Student: The target is translation initiation factor IF-1: MAKRRKKRNKTKEHSGSEKEETLVLNGVVTECLPQTKFRVELETGQEIIAYNAGRLNKYRIKIILGDKVQVEMSLYDLTKGRIIRREK

The starting minibinder is: SEEEKITKLRESARFFLEGMEKKGYRFKGRFFRDLREIIRELGREPPRMSPRKAIRIMREIRREQ

Co-folded model of the target and the binder:
């Protein structure tokens, strides 16, 4: 009788997005950069470098120039952001 | 460290304030005043605003868009 392995619980989801120091801003992709990075103009007027979140890659969602996106950022480090959603 | 967090939050508030001014798009005067208050109060010795309050105020920026 084969015995199945016990399920292992790994709670690694939401590890960055649940922190109170993060916020989500709307933006528009102004340039696609090497290494799966993007230049995004935020609704607040700044441009930042953002990377595609693993969630979007999991669902094979492609980000291209001109896309409206939501970017998650830490208030302790605004030099980069994580694209967590494509509008539409 | 707490000092580093305060410095980073002041930089973030300035980042938003400067970006909005350069875009030429006026926020309501409340947000400009709140961002200036964050920079001032976190810069006092000792700080007159908690990091948590500063974060809460800056997170409200997206609601005004």
């Amino acid at each position: 009788m084969a015995k199945r392995r016990k399920k292992r619980n790994k709670t690694k989801e939401h590890s960055g997005s649940e922190k109170e120091e993060t916020l989500v801003l709307n933006g528009v992709v102004t340039e696609c950069l090497p290494q799966t990075k993007f230049r995004v103009e935020l609704e607040t007027g700044q441009e930042i470098i953002a990377y595609n979140a693993g969630r979007l890659n999991k669902y094979r969602i492609k980000i291209i120039l001109g896309d409206k996106v939501q970017v998650e950022m830490s208030l302790y480090d605004l030099t980069k952001g994580r694209i967590i959603r494509r509008e539409k | 460290s707490e000092e580093e967090k305060i410095t980073k939050l002041r930089e973030s508030a300035r980042f938003f304030l400067e970006g909005m001014e350069k875009k030429g798009y006026r926020f309501k005067g409340r947000f400009f005043r709140d961002l200036r208050e964050i920079i001032r109060e976190l810069g006092r010795e000792p700080p007159r605003m908690s990091p948590r309050k500063a974060i809460r105020i800056m997170r409200e920026i997206r609601r005004e868009q």

Tutor: Every structure and outcome here comes from computational prediction, and none is measured.

Student: What would you expect from the binder substitutions L9E/F16Y?

Tutor: Expect much weaker binding. In the binder's first helix, L9 rests against target L75 and Y76, and F16 against target L25, T44, L75 and L78. The candidate has no reliable pose. A charge and a hydroxyl may be costly to bury on this greasy surface, though their effects can't be separated.

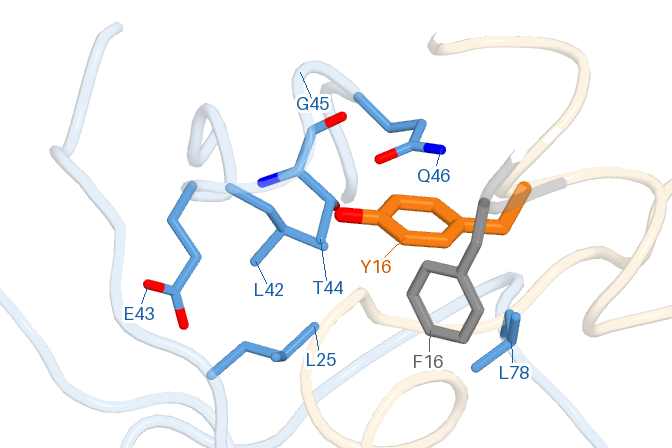
F16Y overlaid on the earlier pose near target L25, T44 and L78, with the old side chain gray, the new one orange and target residues blue. Throughout, dashed lines are the polar contacts of just the one model drawn; the discussion ignores those that don't recur across predictions.

Student: F15P/F16M binds about as well as the best design so far. True or false?

Tutor: False; predicted binding is far worse. Binder F15 lies against target Q46 and L78 and hydrogen-bonds to Q46 through its backbone. The candidate can't be placed with confidence. Proline probably distorts the helix, but F16 changes too.

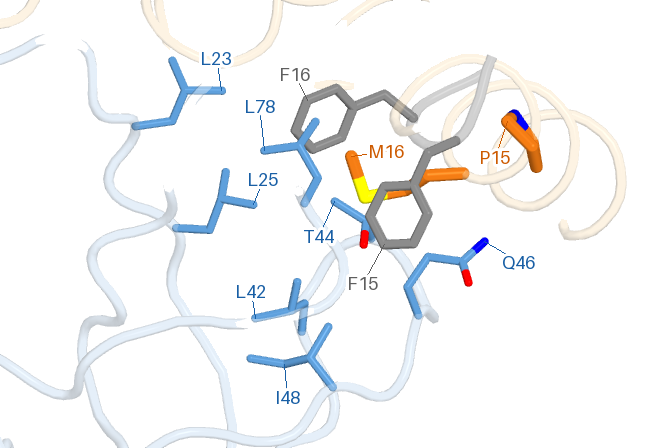
F15P/F16M beside target L25, Q46, I48 and L78.

Student: Would you keep G19N/R62M or drop it?

Tutor: Either way; predicted binding hardly shifts, so the start stays. Binder N19 meets target Q46, which glycine only grazed. In the third helix, M62 trades arginine's contact with target L25 for L23 and L78. The pose shifts, with binder F15 gaining target T79 and binder L9 losing target L75, so gains and losses may cancel.

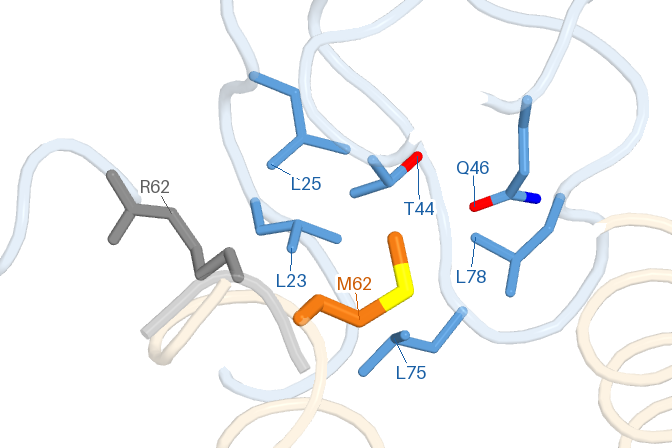
R62M near target L23, L25 and L78, with the old binder overlaid on the new pose.

Student: Does G19E/R59G improve on the best design so far?

Tutor: No, predicted binding declines sharply, leaving no dependable pose. Binder R59 hydrogen-bonds to the backbone of target E20 and T22. Glycine removes that side chain and may loosen the helix, while E19 adds a charge near target T44, G45 and Q46. Either could hurt.

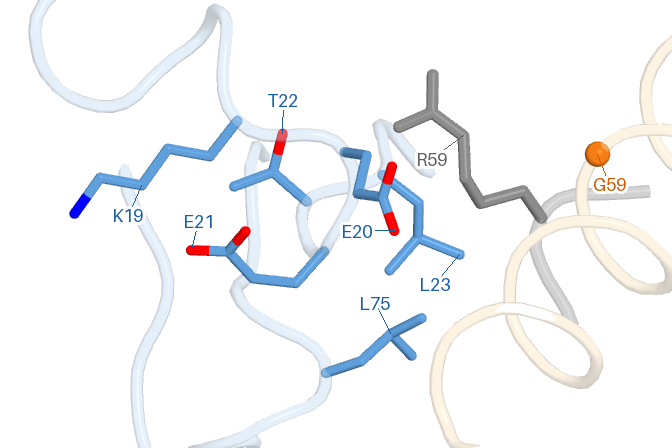
R59G overlaid on the earlier pose near target E20 and T22.

Student: K23L/I55A would impair recognition of the target. True?

Tutor: True, severely, in the prediction. Binder K23 touches target G45, and I55, in the third helix, sits against target E21 and L75. No convincing complex emerges. Alanine may be too short to cover L75, and leucine gives up a positive charge near target E41.

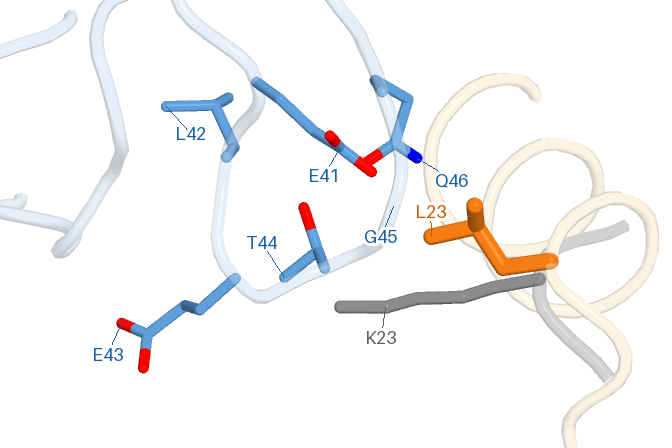
K23L overlaid on the earlier pose near target E41 and G45.

Student: What would you expect from F16L/G19K?

Tutor: Expect far weaker binding. Leucine stays hydrophobic but reshapes the side chain facing target L25, L75 and L78, while lysine adds length and charge near target Q46. Without a trustworthy pose, the cause remains open.

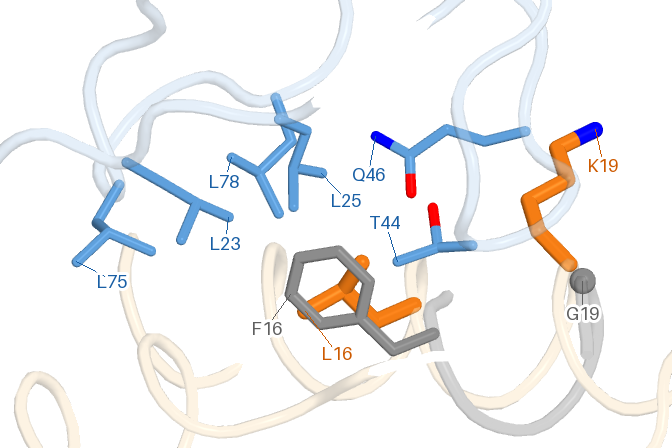
F16L/G19K beside target L25, Q46, L75 and L78.

Student: S12M/R59N and the best design so far bind about equally. True or false?

Tutor: False; the candidate is predicted to bind much worse, with no settled pose. Binder S12, in the first helix, hydrogen-bonds to the backbone of target L75 and touches L78. Methionine is bulkier and lacks the hydroxyl, and asparagine may not reach the target backbone that R59 holds.

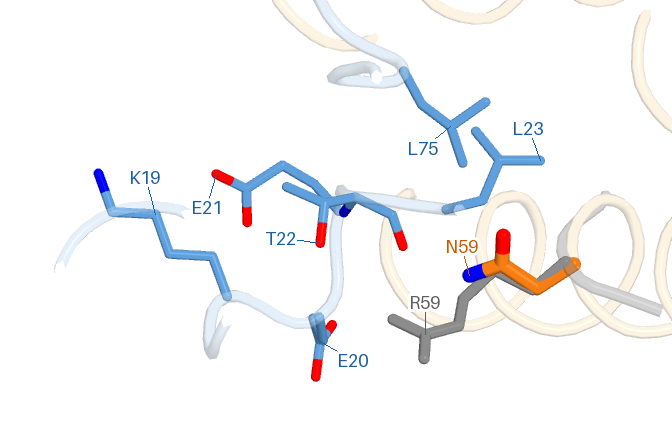
R59N overlaid on the earlier pose near target E20, T22 and L75.

Student: Would you keep G19H/I61H?

Tutor: Drop it; predicted binding suffers badly. Binder G19 and third-helix I61 both just brush target T44, so lost contacts explain little. The histidine rings might crowd this edge, but the candidate's placement is too uncertain to tell.

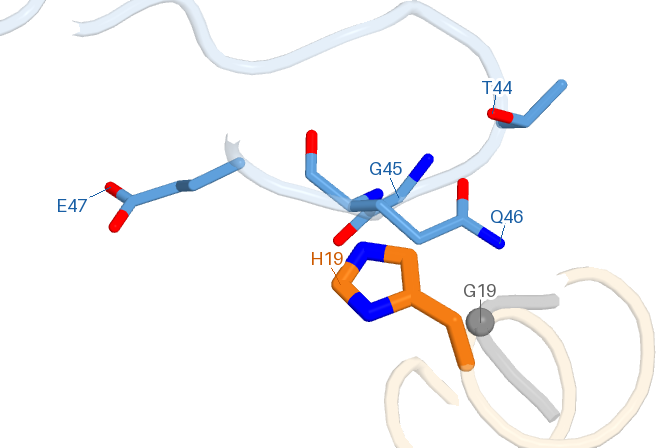
G19H overlaid on the earlier pose near target T44, G45 and Q46.

Student: Does L9T/P51W bind better than the best design so far?

Tutor: No, modelled binding falls steeply, with no clear pose. Threonine offers target L75 and Y76 less hydrophobic surface than binder L9 and is less suited to a helix. P51, in the third helix, has no steady target contact, though tryptophan there could disturb the binder's shape.

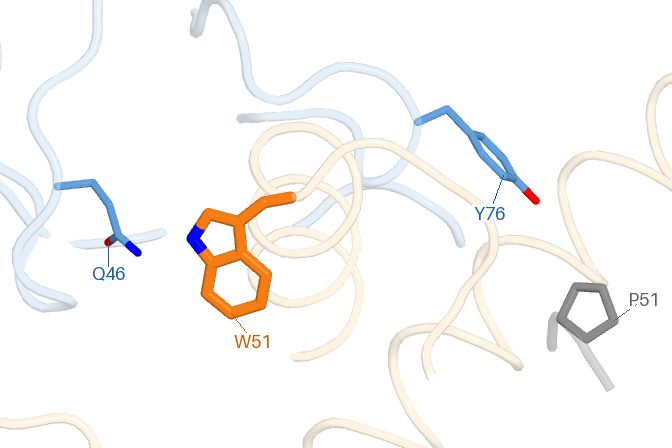
P51W overlaid on the earlier pose, with target Q46 and Y76.

Student: F16M/I55R would impair recognition. True?

Tutor: True; predicted recognition is greatly impaired. Binder F16 and I55 both touch target L75, and the candidate finds no reliable position. Arginine might seem a match for target E21, but its charge plausibly sits poorly against that leucine. This pair alone can't assign the blame.

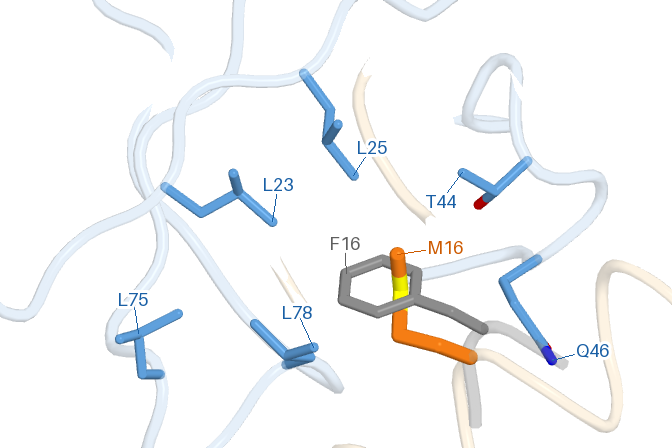
F16M among target L25, T44, L75 and L78.

Student: What should happen with S12N/I55Y?

Tutor: Expect much weaker binding, with the pose unresolved. Both substitutions enlarge residues that meet target L75. Asparagine may not reproduce serine's hydrogen bond to its backbone, and a rigid tyrosine ring may fit poorly where isoleucine sat.

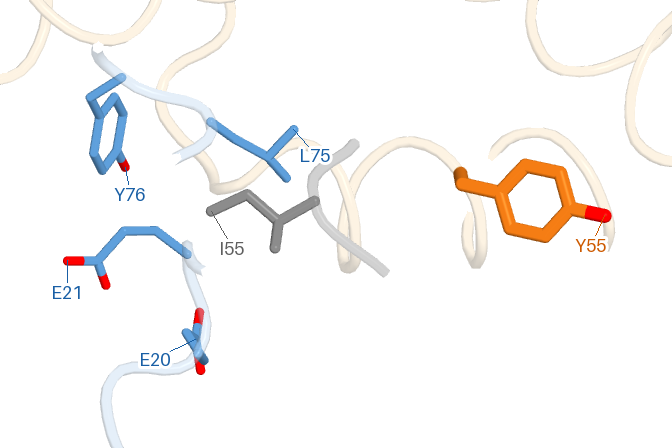
I55Y overlaid on the earlier pose near target E21, L75 and Y76.

Student: S12N/F16M roughly matches the best design so far. True or false?

Tutor: False; computed binding is far worse, and no firm pose appears. Binder S12 and F16 both meet target L75 and L78. Every candidate replacing S12 has fared badly, suggesting a need for its small hydroxyl side chain, although it never changes alone.

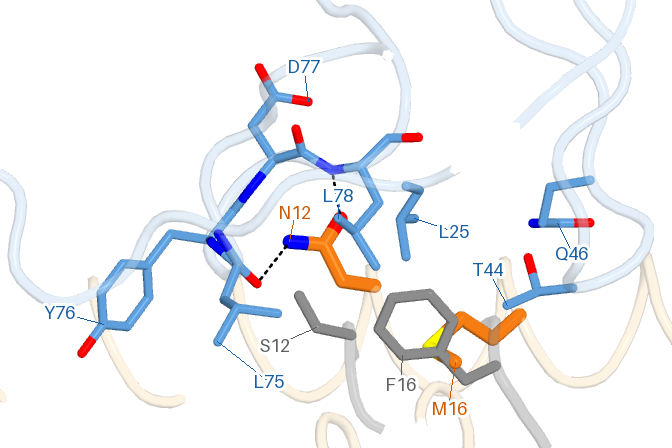
S12N/F16M beside target L25, L75, Y76 and L78.

Student: Keep or drop E45R/I55R?

Tutor: Drop it; predicted binding suffers heavily, with no credible pose. Binder E45 lies in a loop without steady target contact. Suspicion therefore falls more on replacing I55 with a charge beside target L75, though reversing the loop residue's charge could also matter.

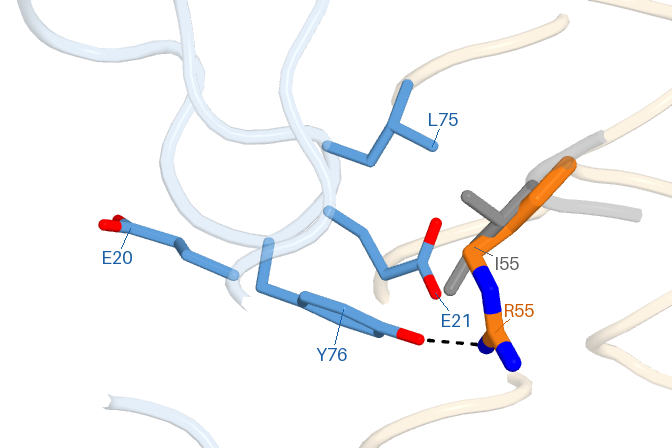
I55R near target E20, E21, L75 and Y76.

Student: Is F16I/R62G an improvement on the best design so far?

Tutor: No, predicted binding is on a par, so neither substitution carries forward. Binder I16 keeps target L78 and gains L23, giving up L25, T44 and L75. G62 only skims the target, while binder F27 picks up target T44. Apparently neither the ring at 16 nor the arginine at 62 is indispensable.

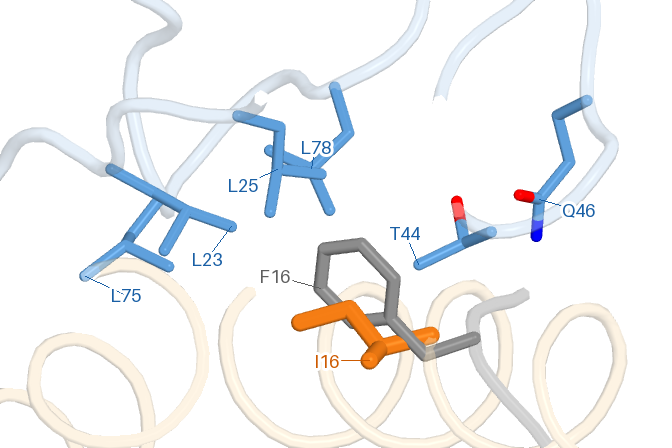
F16I among target L23, L25, T44 and L78.

Student: F16M/I55M would impair recognition. True?

Tutor: Not true; predicted recognition improves greatly, making this the best design so far. Binder M16 keeps only target L78 of the ring's contacts but adds a backbone hydrogen bond to target Q46. M55 retains target E21 and L75 and reaches Y76. Binder F15, F27 and R59 gain target T79, T44 and L75, respectively.

This candidate differs from F16M/I55R only at 55, so methionine is clearly favored over arginine there, perhaps because a flexible, uncharged chain can mold around target L75. The gain over the start still belongs to the pair.

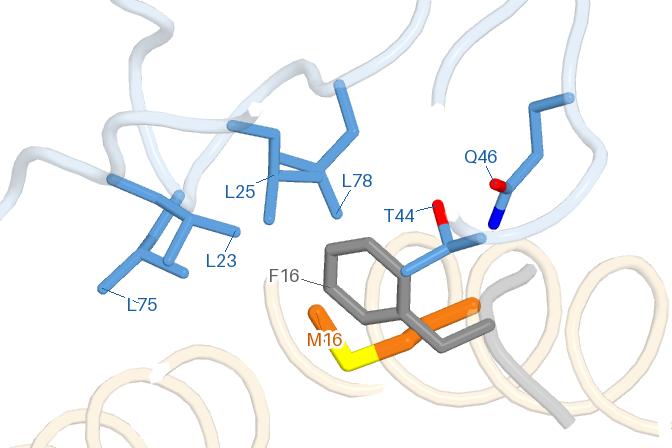
F16M beside target T44, Q46 and L78.

Student: What would you expect from adding R52K/R59H to that design?

Tutor: Expect weaker binding, so both arginines stay. In the third helix, R52 now forms a salt bridge with target E20, whereas K52 merely touches it. H59 still hydrogen-bonds to the target backbone at K19 and T22 and adds E20, while binder M55 loses target Y76. The missing salt bridge is a plausible cause, but it isn't isolated.

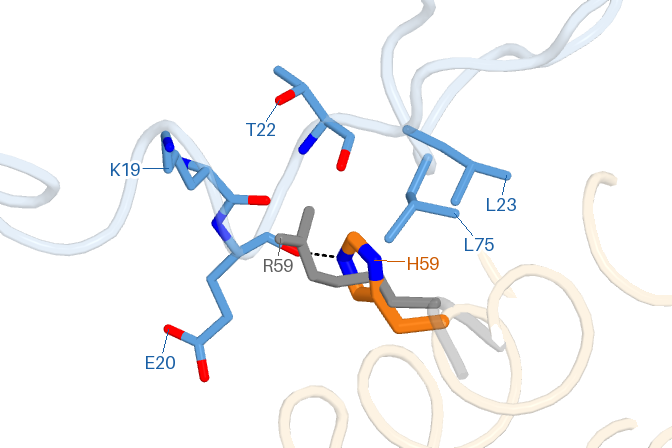
R59H near target K19, E20, T22 and L75.

Student: F32L/R62A binds about as well as the best design so far. True or false?

Tutor: False; it is predicted to bind better, and both substitutions carry forward. Binder A62 still touches target L23 and L25 but loses arginine's contact and hydrogen bond with V24. Binder Q65 gains target T44, and M55 loses target Y76. Position 32, in the second helix, has no steady target contact before or after. The contacts don't readily explain the gain; compact alanine may sit more comfortably against the target strand, or L32 may adjust the binder's own packing.

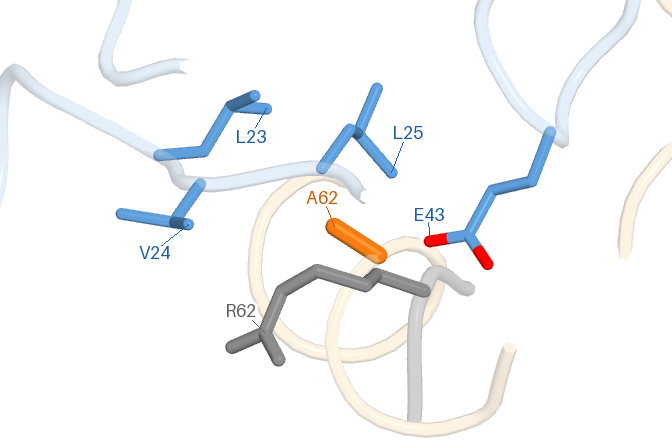
R62A beside target L23, V24, L25 and E43.

Student: Would you keep Y25L/M55Y or drop it?

Tutor: Drop it; predicted binding suffers greatly. Binder Y55 keeps target E21 and L75 and adds L23, but binder R52 loses its salt bridge to target E20, and R59 no longer rests against target E20 or L75. The ring may displace these neighbors, consistent with the poor showing of S12N/I55Y. Binder position 25, in a loop, has no steady target contact either way but could act indirectly.

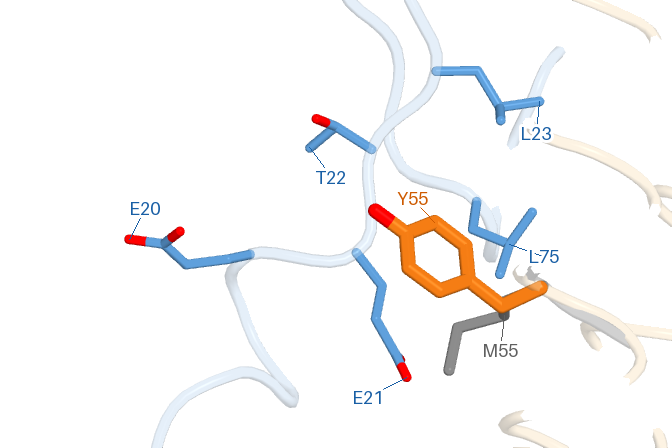
M55Y near target E20, E21, L23 and L75, with the old binder overlaid on the new pose.

Student: Which design ranks best overall?

Tutor: The one carrying F16M/F32L/I55M/R62A, with a confidently modelled interface and far better predicted binding than the start: SEEEKITKLRESARFMLEGMEKKGYRFKGRFLRDLREIIRELGREPPRMSPRKAMRIMREIAREQ

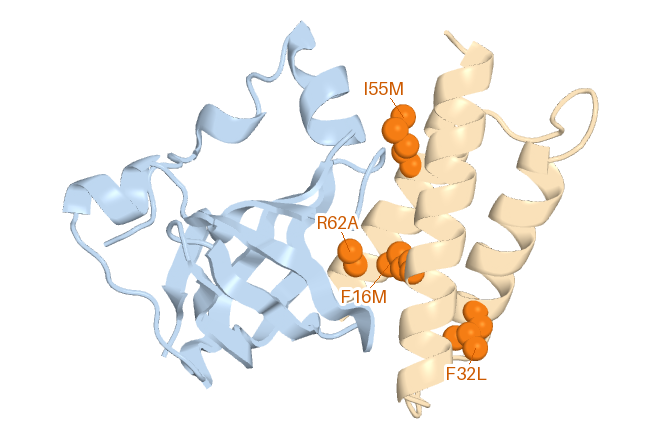
The whole final complex, with the target pale blue, the binder pale orange and the F16M/F32L/I55M/R62A side chains as orange spheres.

Student: What does this target want from a binder?

Tutor: The predictions favor hydrophobic cover for the target loop bearing L75, Y76 and L78, supplied by binder L9, F15, M55 and M58, with a small serine at 12 bonding to that loop's backbone. Methionines at 16 and 55 are favored together. Binder F15 and M16 use their backbones to hydrogen-bond to target Q46, as binder M20 does to target T44.

Around that patch, they favor long, positively charged side chains: binder K23 pairs with target E41, R52 pairs with target E20, and R59 holds the backbone of target K19 and T22. Binder position 62 can be small, with alanine doing well alongside L32.

They disfavor proline at 15, polar residues at 9, larger residues at 12, shorter ones at 59, and alanine, arginine or tyrosine at 55. Because the substitutions come in pairs, most of these preferences remain inferences about the individual positions.